Fitting a two-helix minibinder to a helical bundle

A helical surface poses an awkward chemical problem when greasy side chains lie among charged ones. A binder must shield the hydrocarbon from water without stranding a charge, and must hold its own fold while doing so. Our target is a four helix bundle protein from the Parcubacteria group, possibly one domain of a larger protein, and the binder is a 72-residue minibinder with two helices.

Target sequence: MSLAIEAAFQNKCYKKETLEKLRIKNSVLQNLLRTENELKIIEDKTYLRIAEQIMEISKMNNGWINYLTQKEP

Starting binder sequence: MDDDDEEERRIAAKIAKPMAKAFKDLLKELGKKLKKIKKKGGKKPSKAEILSLRIILLLEELKEEVEIAAKP

Computed backbone of the complex, before any changes:
């Protein structure tokens, strides 16, 4: 009966899958914000600040994925 | 095994909390700008309202997914 081991493995796979989907959705978000700036809904300064934050989020997301990938002993 | 859980919590705290805060801050900022765009008049939302709604929903989804991924 190794349900606890199976659950731990599934949780790690679930987290990695979620973070991969986050990466894609973060890219979609960046594109939508670019369109909003092109339509003059948000100012250039606001867009640049938000885009920088999204880039930092992407770096953190990649770091988290890398950590989960390296956890396999 | 407890050592691996502790390290994962430390990584999640160093990464997940800043990510969730960043999405929360983006939601606040864009929500304020959307109030300025909303006026209304008709039943049909403007293209700006539709785009802004898509952004808000995506940010909420991203924030929720980070919070779920951060759970042990």
């Amino acid at each position: 009966m190794s349900l606890a081991i199976e659950a731990a493995f599934q949780n790690k796979c679930y987290k990695k899958e979620t973070l991969e989907k986050l990466r894609i959705k973060n890219s979609v978000l960046q594109n939508l914000l670019r369109t909003e700036n092109e339509l003059k809904i948000i100012e250039d300064k606001t867009y640049l600040r938000i885009a920088e934050q999204i880039m930092e989020i992407s770096k953190m997301n990649n770091g988290w994925i890398n950590y989960l990938t390296q956890k396999e002993p | 095994m407890d050592d691996d859980d502790e390290e994962e919590r430390r990584i999640a705290a160093k990464i997940a909390k800043p990510m969730a805060k960043a999405f929360k801050d983006l939601l606040k900022e864009l929500g304020k700008k959307l109030k300025k765009i909303k006026k209304k008049g008709g039943k049909k939302p403007s293209k700006a309202e539709i785009l802004s709604l898509r952004i808000i929903l995506l940010l909420e989804e991203l924030k929720e997914e980070v919070e779920i991924a951060a759970k042990p």

Every structure and outcome here comes from computation, and no affinity has been measured. Each variant is made from the template, the best design so far, and compared with it. Substitutions are always in the binder.

We begin with Glu8 to Arg, Ile11 to Val and Leu59 to Lys. Glu8 pairs with target Lys15 and touches Tyr67, Ile11 lies against target Trp64 and Tyr67, and Leu59 meets target Leu29. I'd call this variant a heavy loser for predicted binding. No reliable complex emerges. Charge reversal beside a lysine, a smaller hydrophobe and a charge against leucine could each be responsible.

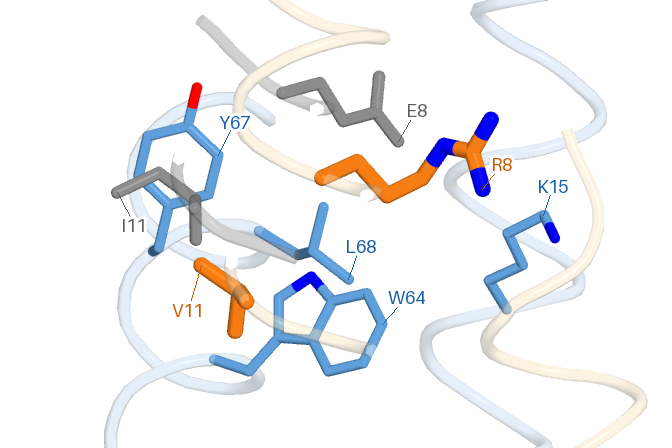
Glu8 to Arg and Ile11 to Val near target Lys15, Trp64 and Tyr67, with old side chains gray, new ones orange and target residues blue. The close-ups each come from a single predicted structure, whose polar contacts are dashed; a bond that most other predictions lack is treated as absent in the text.

Next come Leu58 to Val and Val66 to Ile. Leu58 rests on target Lys25, Val28 and Leu29, and Val66 on target Leu22. Applied to the template, the pair strongly disfavors predicted binding. The binder cannot be placed with confidence. Valine may lack leucine's reach, although the isoleucine could contribute too.

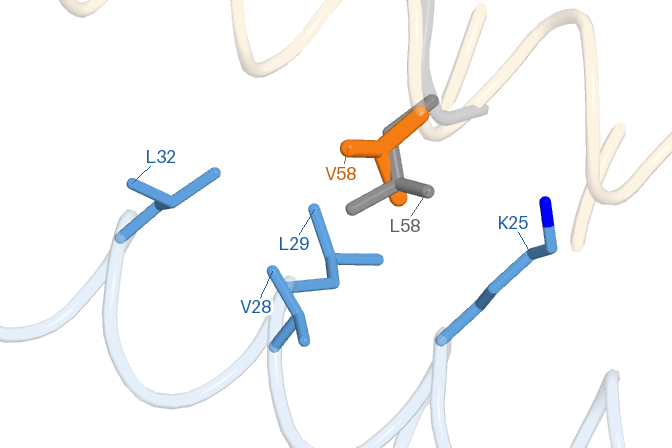
Leu58 to Val beside target Lys25, Val28, Leu29 and Leu32.

Now take Leu51 to His and Arg54 to Trp. Both original residues touch target Leu32, and Leu51 also reaches target Thr35 and Glu36. Summary for this pair: a predicted setback. His51 keeps those neighbors and hydrogen bonds to Glu36, while Trp54 finds no lasting partner. The new bond may not repay the cost of burying a polar ring.

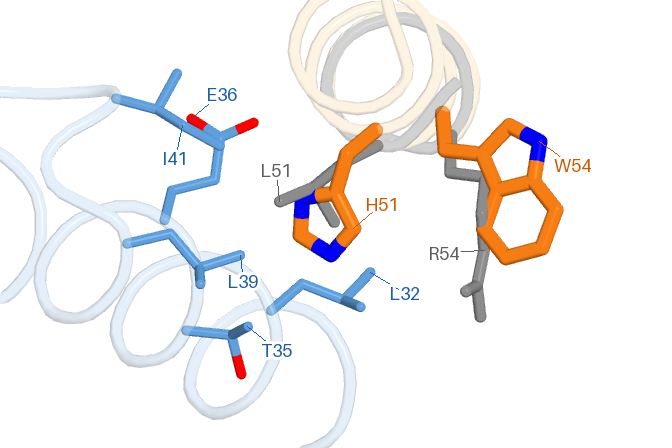
Leu51 to His and Arg54 to Trp near target Leu32, Thr35 and Glu36.

Another variant combines Met19 to Phe with Leu51 to Met. Met19 spreads across target Ile57, Met60, Asn61 and Trp64, while Leu51 covers target Leu32, Thr35 and Glu36. I'd call it a loser for predicted binding. Phe19 retains only Ile57, and Met51 lets go of Leu32. Both replacements are hydrophobic, so the likely difficulty is shape.

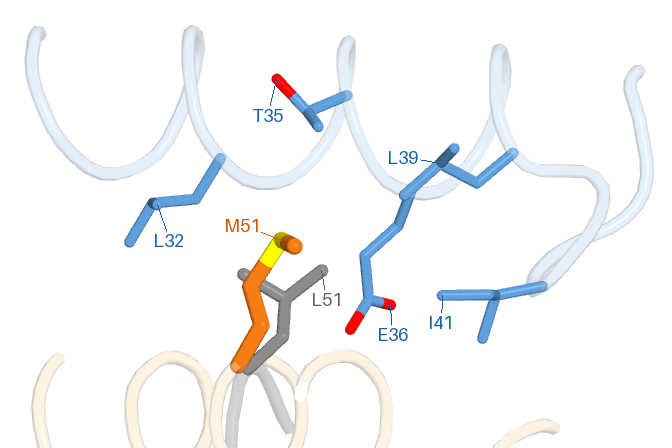
Leu51 to Met beside target Leu32, Thr35 and Glu36.

Consider Glu8 to Leu, Met19 to Trp and Leu58 to Lys. These replace the binder's partner for target Lys15, its methionine between target Ile57 and Trp64, and its leucine on target Val28 and Leu29. Together they are predicted to disfavor binding sharply. There is no trustworthy pose to inspect. A lost ion pair, a bulky ring and a buried charge are all plausible causes.

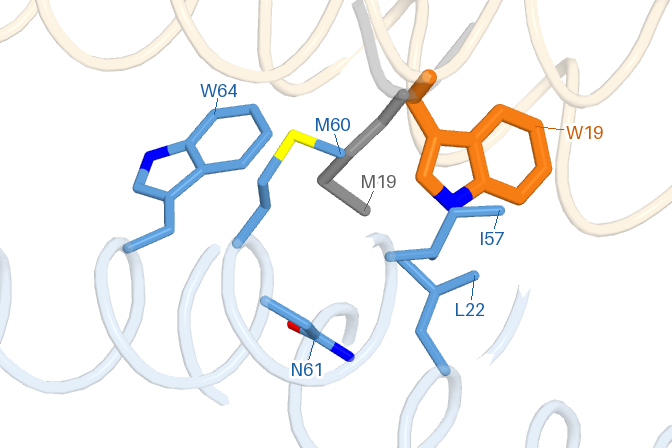
Met19 to Trp among target Ile57, Met60, Asn61 and Trp64, with the variant laid onto the template's pose.

We turn to Glu7 to Met and Leu62 to Gln. Glu7 leans on target Tyr67, and Leu62 on target Leu22 and Lys25. In summary, the prediction is a setback. Met7 keeps Tyr67, but Gln62 holds only Leu22. An amide is probably a poorer cover than leucine for this hydrocarbon surface.

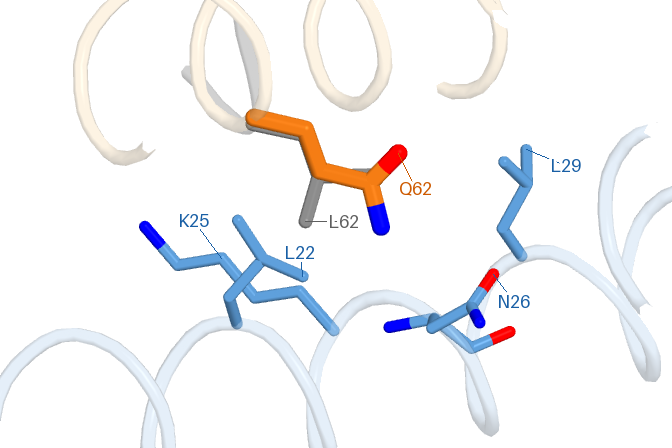
Leu62 to Gln near target Leu22, Lys25, Asn26 and Leu29.

The next pair is Ala48 to Lys and Glu61 to Val. Ala48 touches target Ile41, and Glu61 forms a salt bridge with target Lys25. I'd call this a winner for predicted binding, and it becomes the template. Lys48 stays on Ile41, and Val61 touches Lys25 without the charge pairing. Lysine's long stem may cover Ile41 better, but the contacts do not settle the cause.

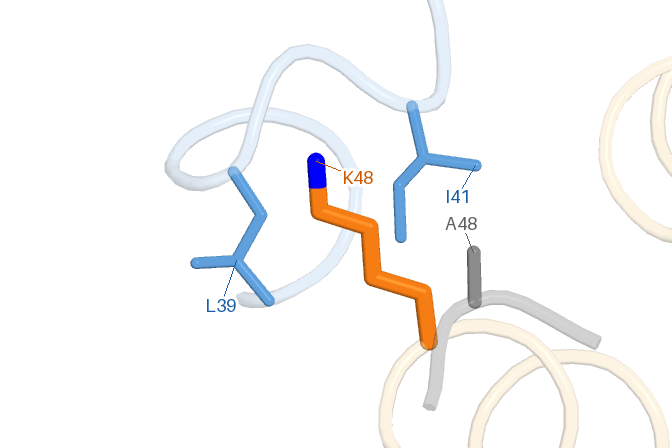
Ala48 to Lys beside target Leu39 and Ile41.

Now we make Leu30 to Arg and Lys33 to Leu. Leu30 sits against target Leu33 and Ile50, while binder Lys33 touches target Thr46. Applied to the template, these strongly disfavor predicted binding. The binder shifts, and neither new residue holds a contact. Arginine in a hydrophobic seat is the natural suspect, though it is not tested alone.

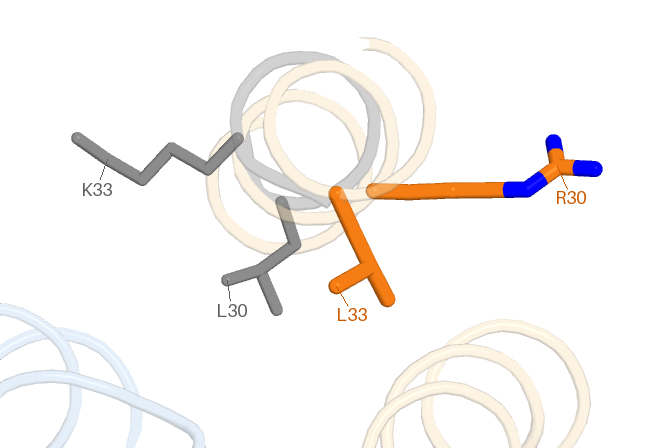
Leu30 to Arg and Lys33 to Leu, with the old binder laid onto the new pose and no target residue near enough to draw.

Leu26 to Val comes with Leu34 to Ile. Leu26 contacts target Ile50, and Leu34 only grazes target Glu36. Summary for these substitutions: a neutral change in the prediction, so the template stays. Val26 meets Ile50 and target Gln53, while Ile34 makes no regular contact. A smaller hydrophobe apparently suffices at position 26.

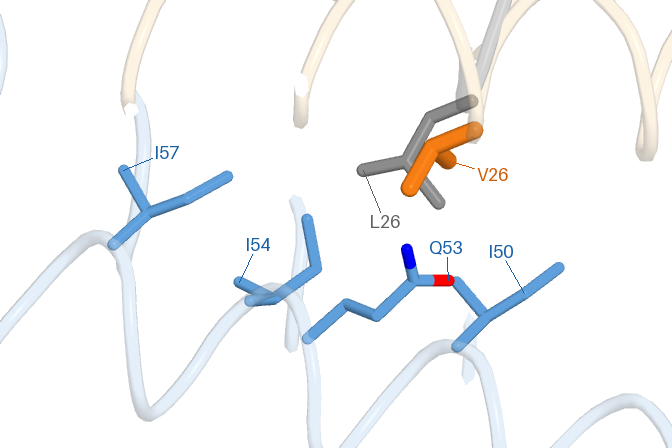
Leu26 to Val near target Ile50, Gln53, Ile54 and Ile57.

Take Val66 to Pro with Ala70 to Gly. Val66 lies on target Leu22, and Ala70 brushes target Lys15 and Trp64. I'd call the combination a heavy loser for predicted binding. It yields no dependable pose. Together these residues may loosen the end of the second helix, but that does not establish that either is harmful alone.

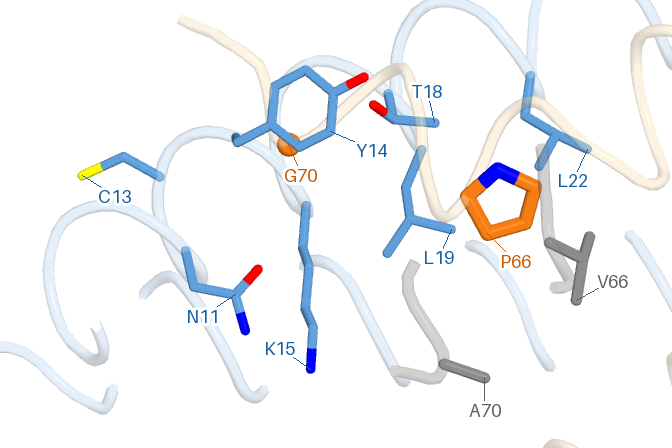
Val66 to Pro and Ala70 to Gly near target Lys15, Thr18, Leu19 and Leu22, with the variant laid onto the template's pose.

The following variant has Phe23 to Tyr, Val61 back to Glu, and Ala69 to Val. Phe23 touches target Leu22 and Ile57, Val61 touches target Lys25, and Ala69 meets target Trp64 and makes a backbone hydrogen bond with Lys15. The set favors predicted binding and becomes the template. Tyr23 keeps Ile57 and hydrogen bonds to target Asn26, Glu61 restores its salt bridge, and Val69 nestles among target Lys15, Thr18, Leu19 and Trp64. Satisfying a polar neighbor and filling spare room could both help.

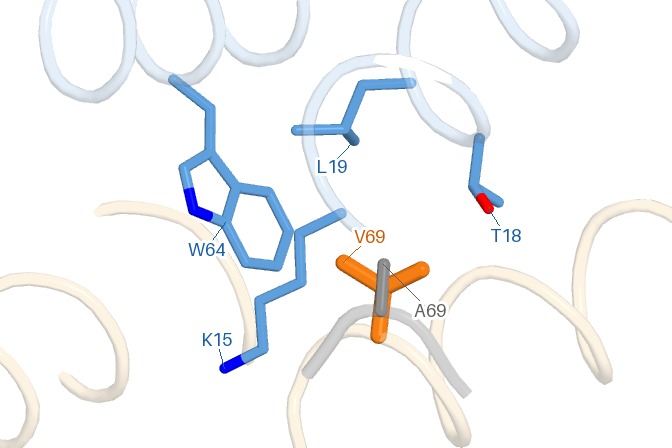
Ala69 to Val among target Lys15, Thr18, Leu19 and Trp64.

Next are Glu8 to Asp and Leu58 to Phe. Glu8 has no persistent partner in this template, while Leu58 covers target Lys25, Val28 and Leu29. The summary here is a predicted setback. Asp8 hydrogen bonds to target Tyr67 and Phe58 keeps leucine's neighbors, but binder Leu51 and Arg54 lose target Leu32. The larger ring may prop the helices apart.

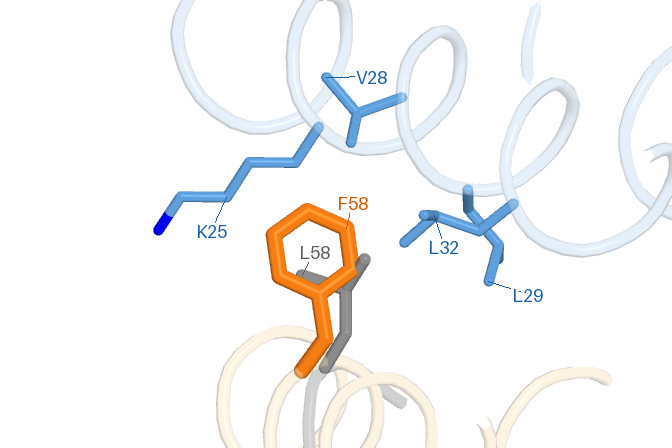
Leu58 to Phe beside target Lys25, Val28, Leu29 and Leu32.

Glu7 to Gly and Glu61 to Ala replace residues that respectively touch target Tyr67 and pair with target Lys25. I'd call them neutral for predicted binding, and the template stands. Gly7 scarcely reaches Tyr67, and Ala61 loses contact. The salt bridge thus seems dispensable, perhaps because water competes well for exposed charges.

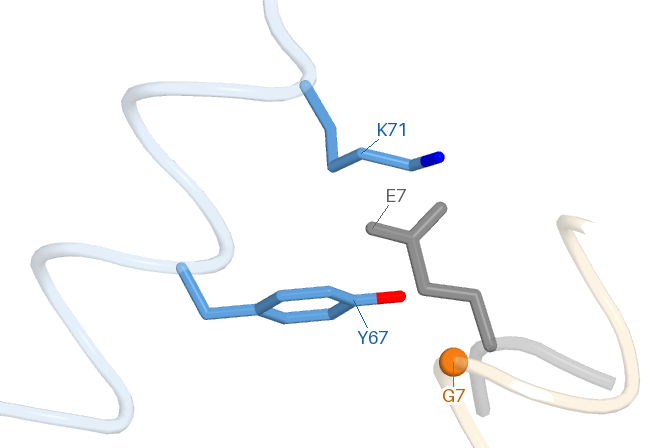
Glu7 to Gly near target Tyr67 and Lys71.

Now combine Leu34 to Asn, Ile55 to Val and Leu58 to Gln. Leu34 touches target Glu36, Ile55 spans target Leu32, Leu33 and Glu36, and Leu58 covers target Lys25, Val28 and Leu29. Applied to the template, they disfavor predicted binding. Asn34 disengages, Val55 loses Leu33, and Gln58 keeps Leu29 but gives up Val28 while hydrogen bonding to the backbone of Lys25. Thinner hydrophobic coverage is the likely cost.

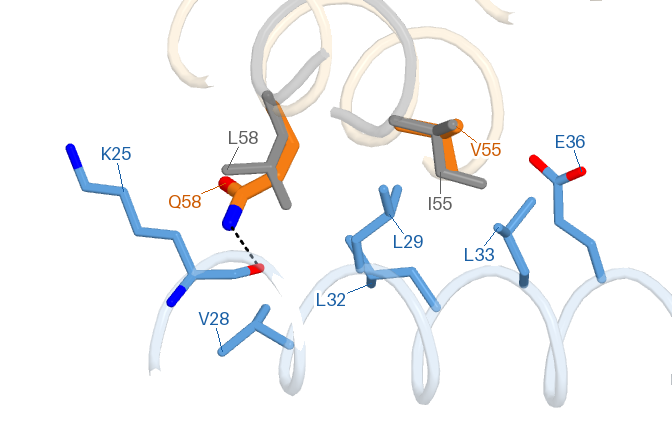
Ile55 to Val and Leu58 to Gln along target Lys25, Val28, Leu29, Leu32, Leu33 and Glu36.

Consider Glu29 to Lys with Pro72 to Phe. Glu29 forms a salt bridge with target Arg49, and Pro72 skims target Lys15. Summary for the pair: a predicted setback. Phe72 gains target Asn11 and Tyr14 and takes over binder Lys71's backbone bond to Lys15, but Lys29 puts positive charge beside Arg49. Repulsion plausibly outweighs the added packing.

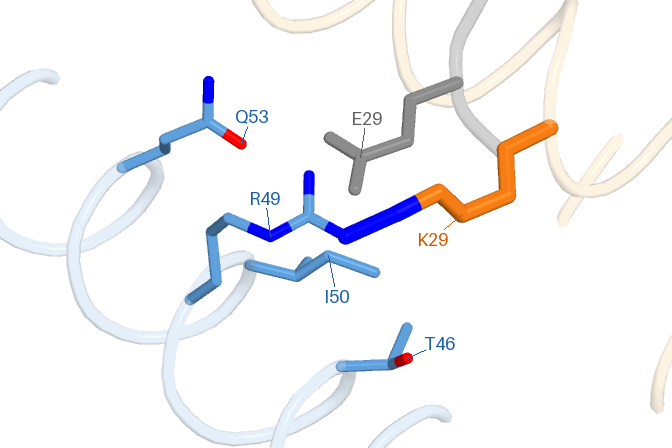
Glu29 to Lys near target Thr46, Arg49, Ile50 and Gln53.

Arg10 to Tyr and Arg54 to Leu follow. Arg10 has no regular target partner, and Arg54 touches target Leu32. I'd call this neutral for predicted binding, leaving the template unchanged. Neither replacement keeps hold of the target, which suggests that Arg54's contact is worth little.

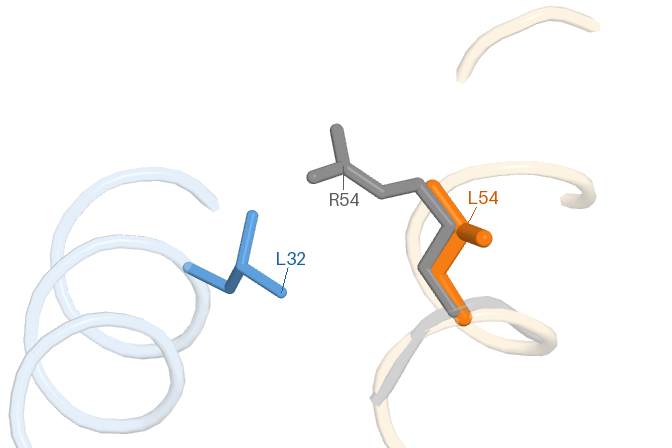
Arg54 to Leu near target Leu32.

Then come Leu59 to Ser and Ala70 to Glu. Leu59 rests on target Leu29, and Ala70 just reaches target Trp64. These are predicted to disfavor binding strongly. Ser59 hardly touches Leu29, Glu70 has no partner, and binder Leu30 loses target Ile50. Serine may leave a hollow that unsettles both helices, though a charge near Trp64 could also matter.

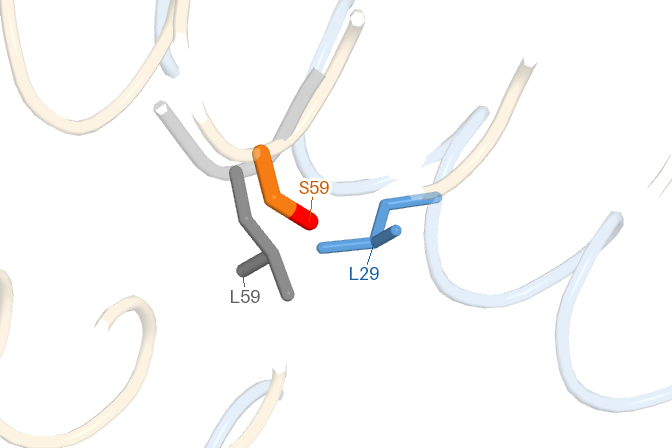
Leu59 to Ser beside target Leu29.

We now pair Lys33 to Ile with Val66 to Pro. Lys33 touches target Thr46, and Val66 touches target Leu22. In summary, this is a predicted improvement and the new template. Ile33 lightly brushes target Ile41 and Ile42, Pro66 stays on Leu22, and binder Ala70 settles against target Trp64. The earlier proline variant may therefore have suffered from its glycine or its different template. These modest contact changes do not show which substitution brings the gain.

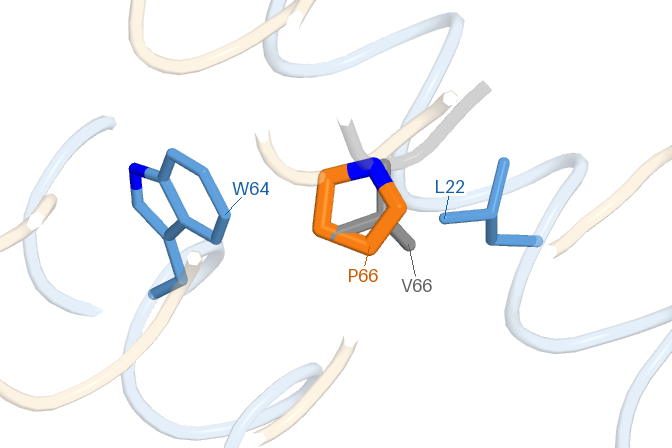
Val66 to Pro near target Leu22 and Trp64.

Take Ala12 to Asp, Ile55 to Val and Leu62 to Ala. Ala12 has no steady partner, Ile55 spans target Leu32, Leu33 and Glu36, and Leu62 lies along target Lys25. I'd call this a heavy loser for predicted binding. The pose moves, Asp12 and Ala62 make no lasting contact, and binder Tyr23 loses its bond to target Asn26, although Val55 keeps its neighbors and adds target Leu29. Shrinking these side chains together may remove support for the original fit.

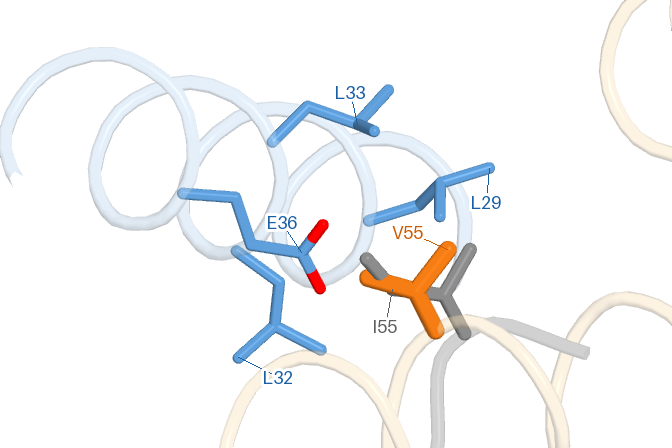
Ile55 to Val near target Leu29, Leu32, Leu33 and Glu36.

The best design overall carries Phe23 to Tyr, Lys33 to Ile, Ala48 to Lys, Val66 to Pro and Ala69 to Val. Its modelled interface is confident, and its predicted binding is far better than that of the starting design.

Final binder sequence: MDDDDEEERRIAAKIAKPMAKAYKDLLKELGKILKKIKKKGGKKPSKKEILSLRIILLLEELKEEPEIVAKP

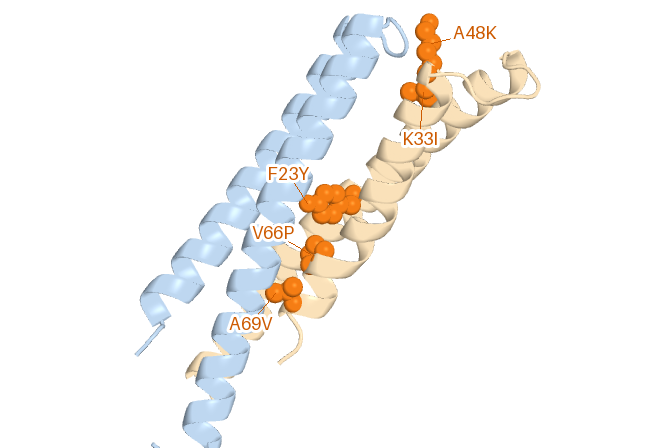
The final complex, with the target pale blue, the binder pale orange and side chains that differ from the start as orange spheres.

For this target, the predictions favor a continuous, closely fitted hydrophobic surface, though grouped substitutions leave individual credit uncertain. On the binder's first helix, they favor Ile11 and flexible Met19 around target Trp64, an aliphatic residue at 26, and Leu30 against target Leu33 and Ile50. On the second, they favor leucines at 51, 58, 59 and 62, with Ile55, along the target stretch from Lys25 to Glu36. Val69 fills the space beside target Leu19 and Trp64, with a small Ala70 next to it.

Among polar partners, the predictions favor Tyr23 for target Asn26 and an acid at 29 for target Arg49, while binder positions 7, 10, 54 and 61 appear tolerant. They argue against charged or polar groups in the hydrophobic seats, aromatic rings at 19 or 58, shortened side chains in the middle of the second helix, and positive charge facing target Arg49.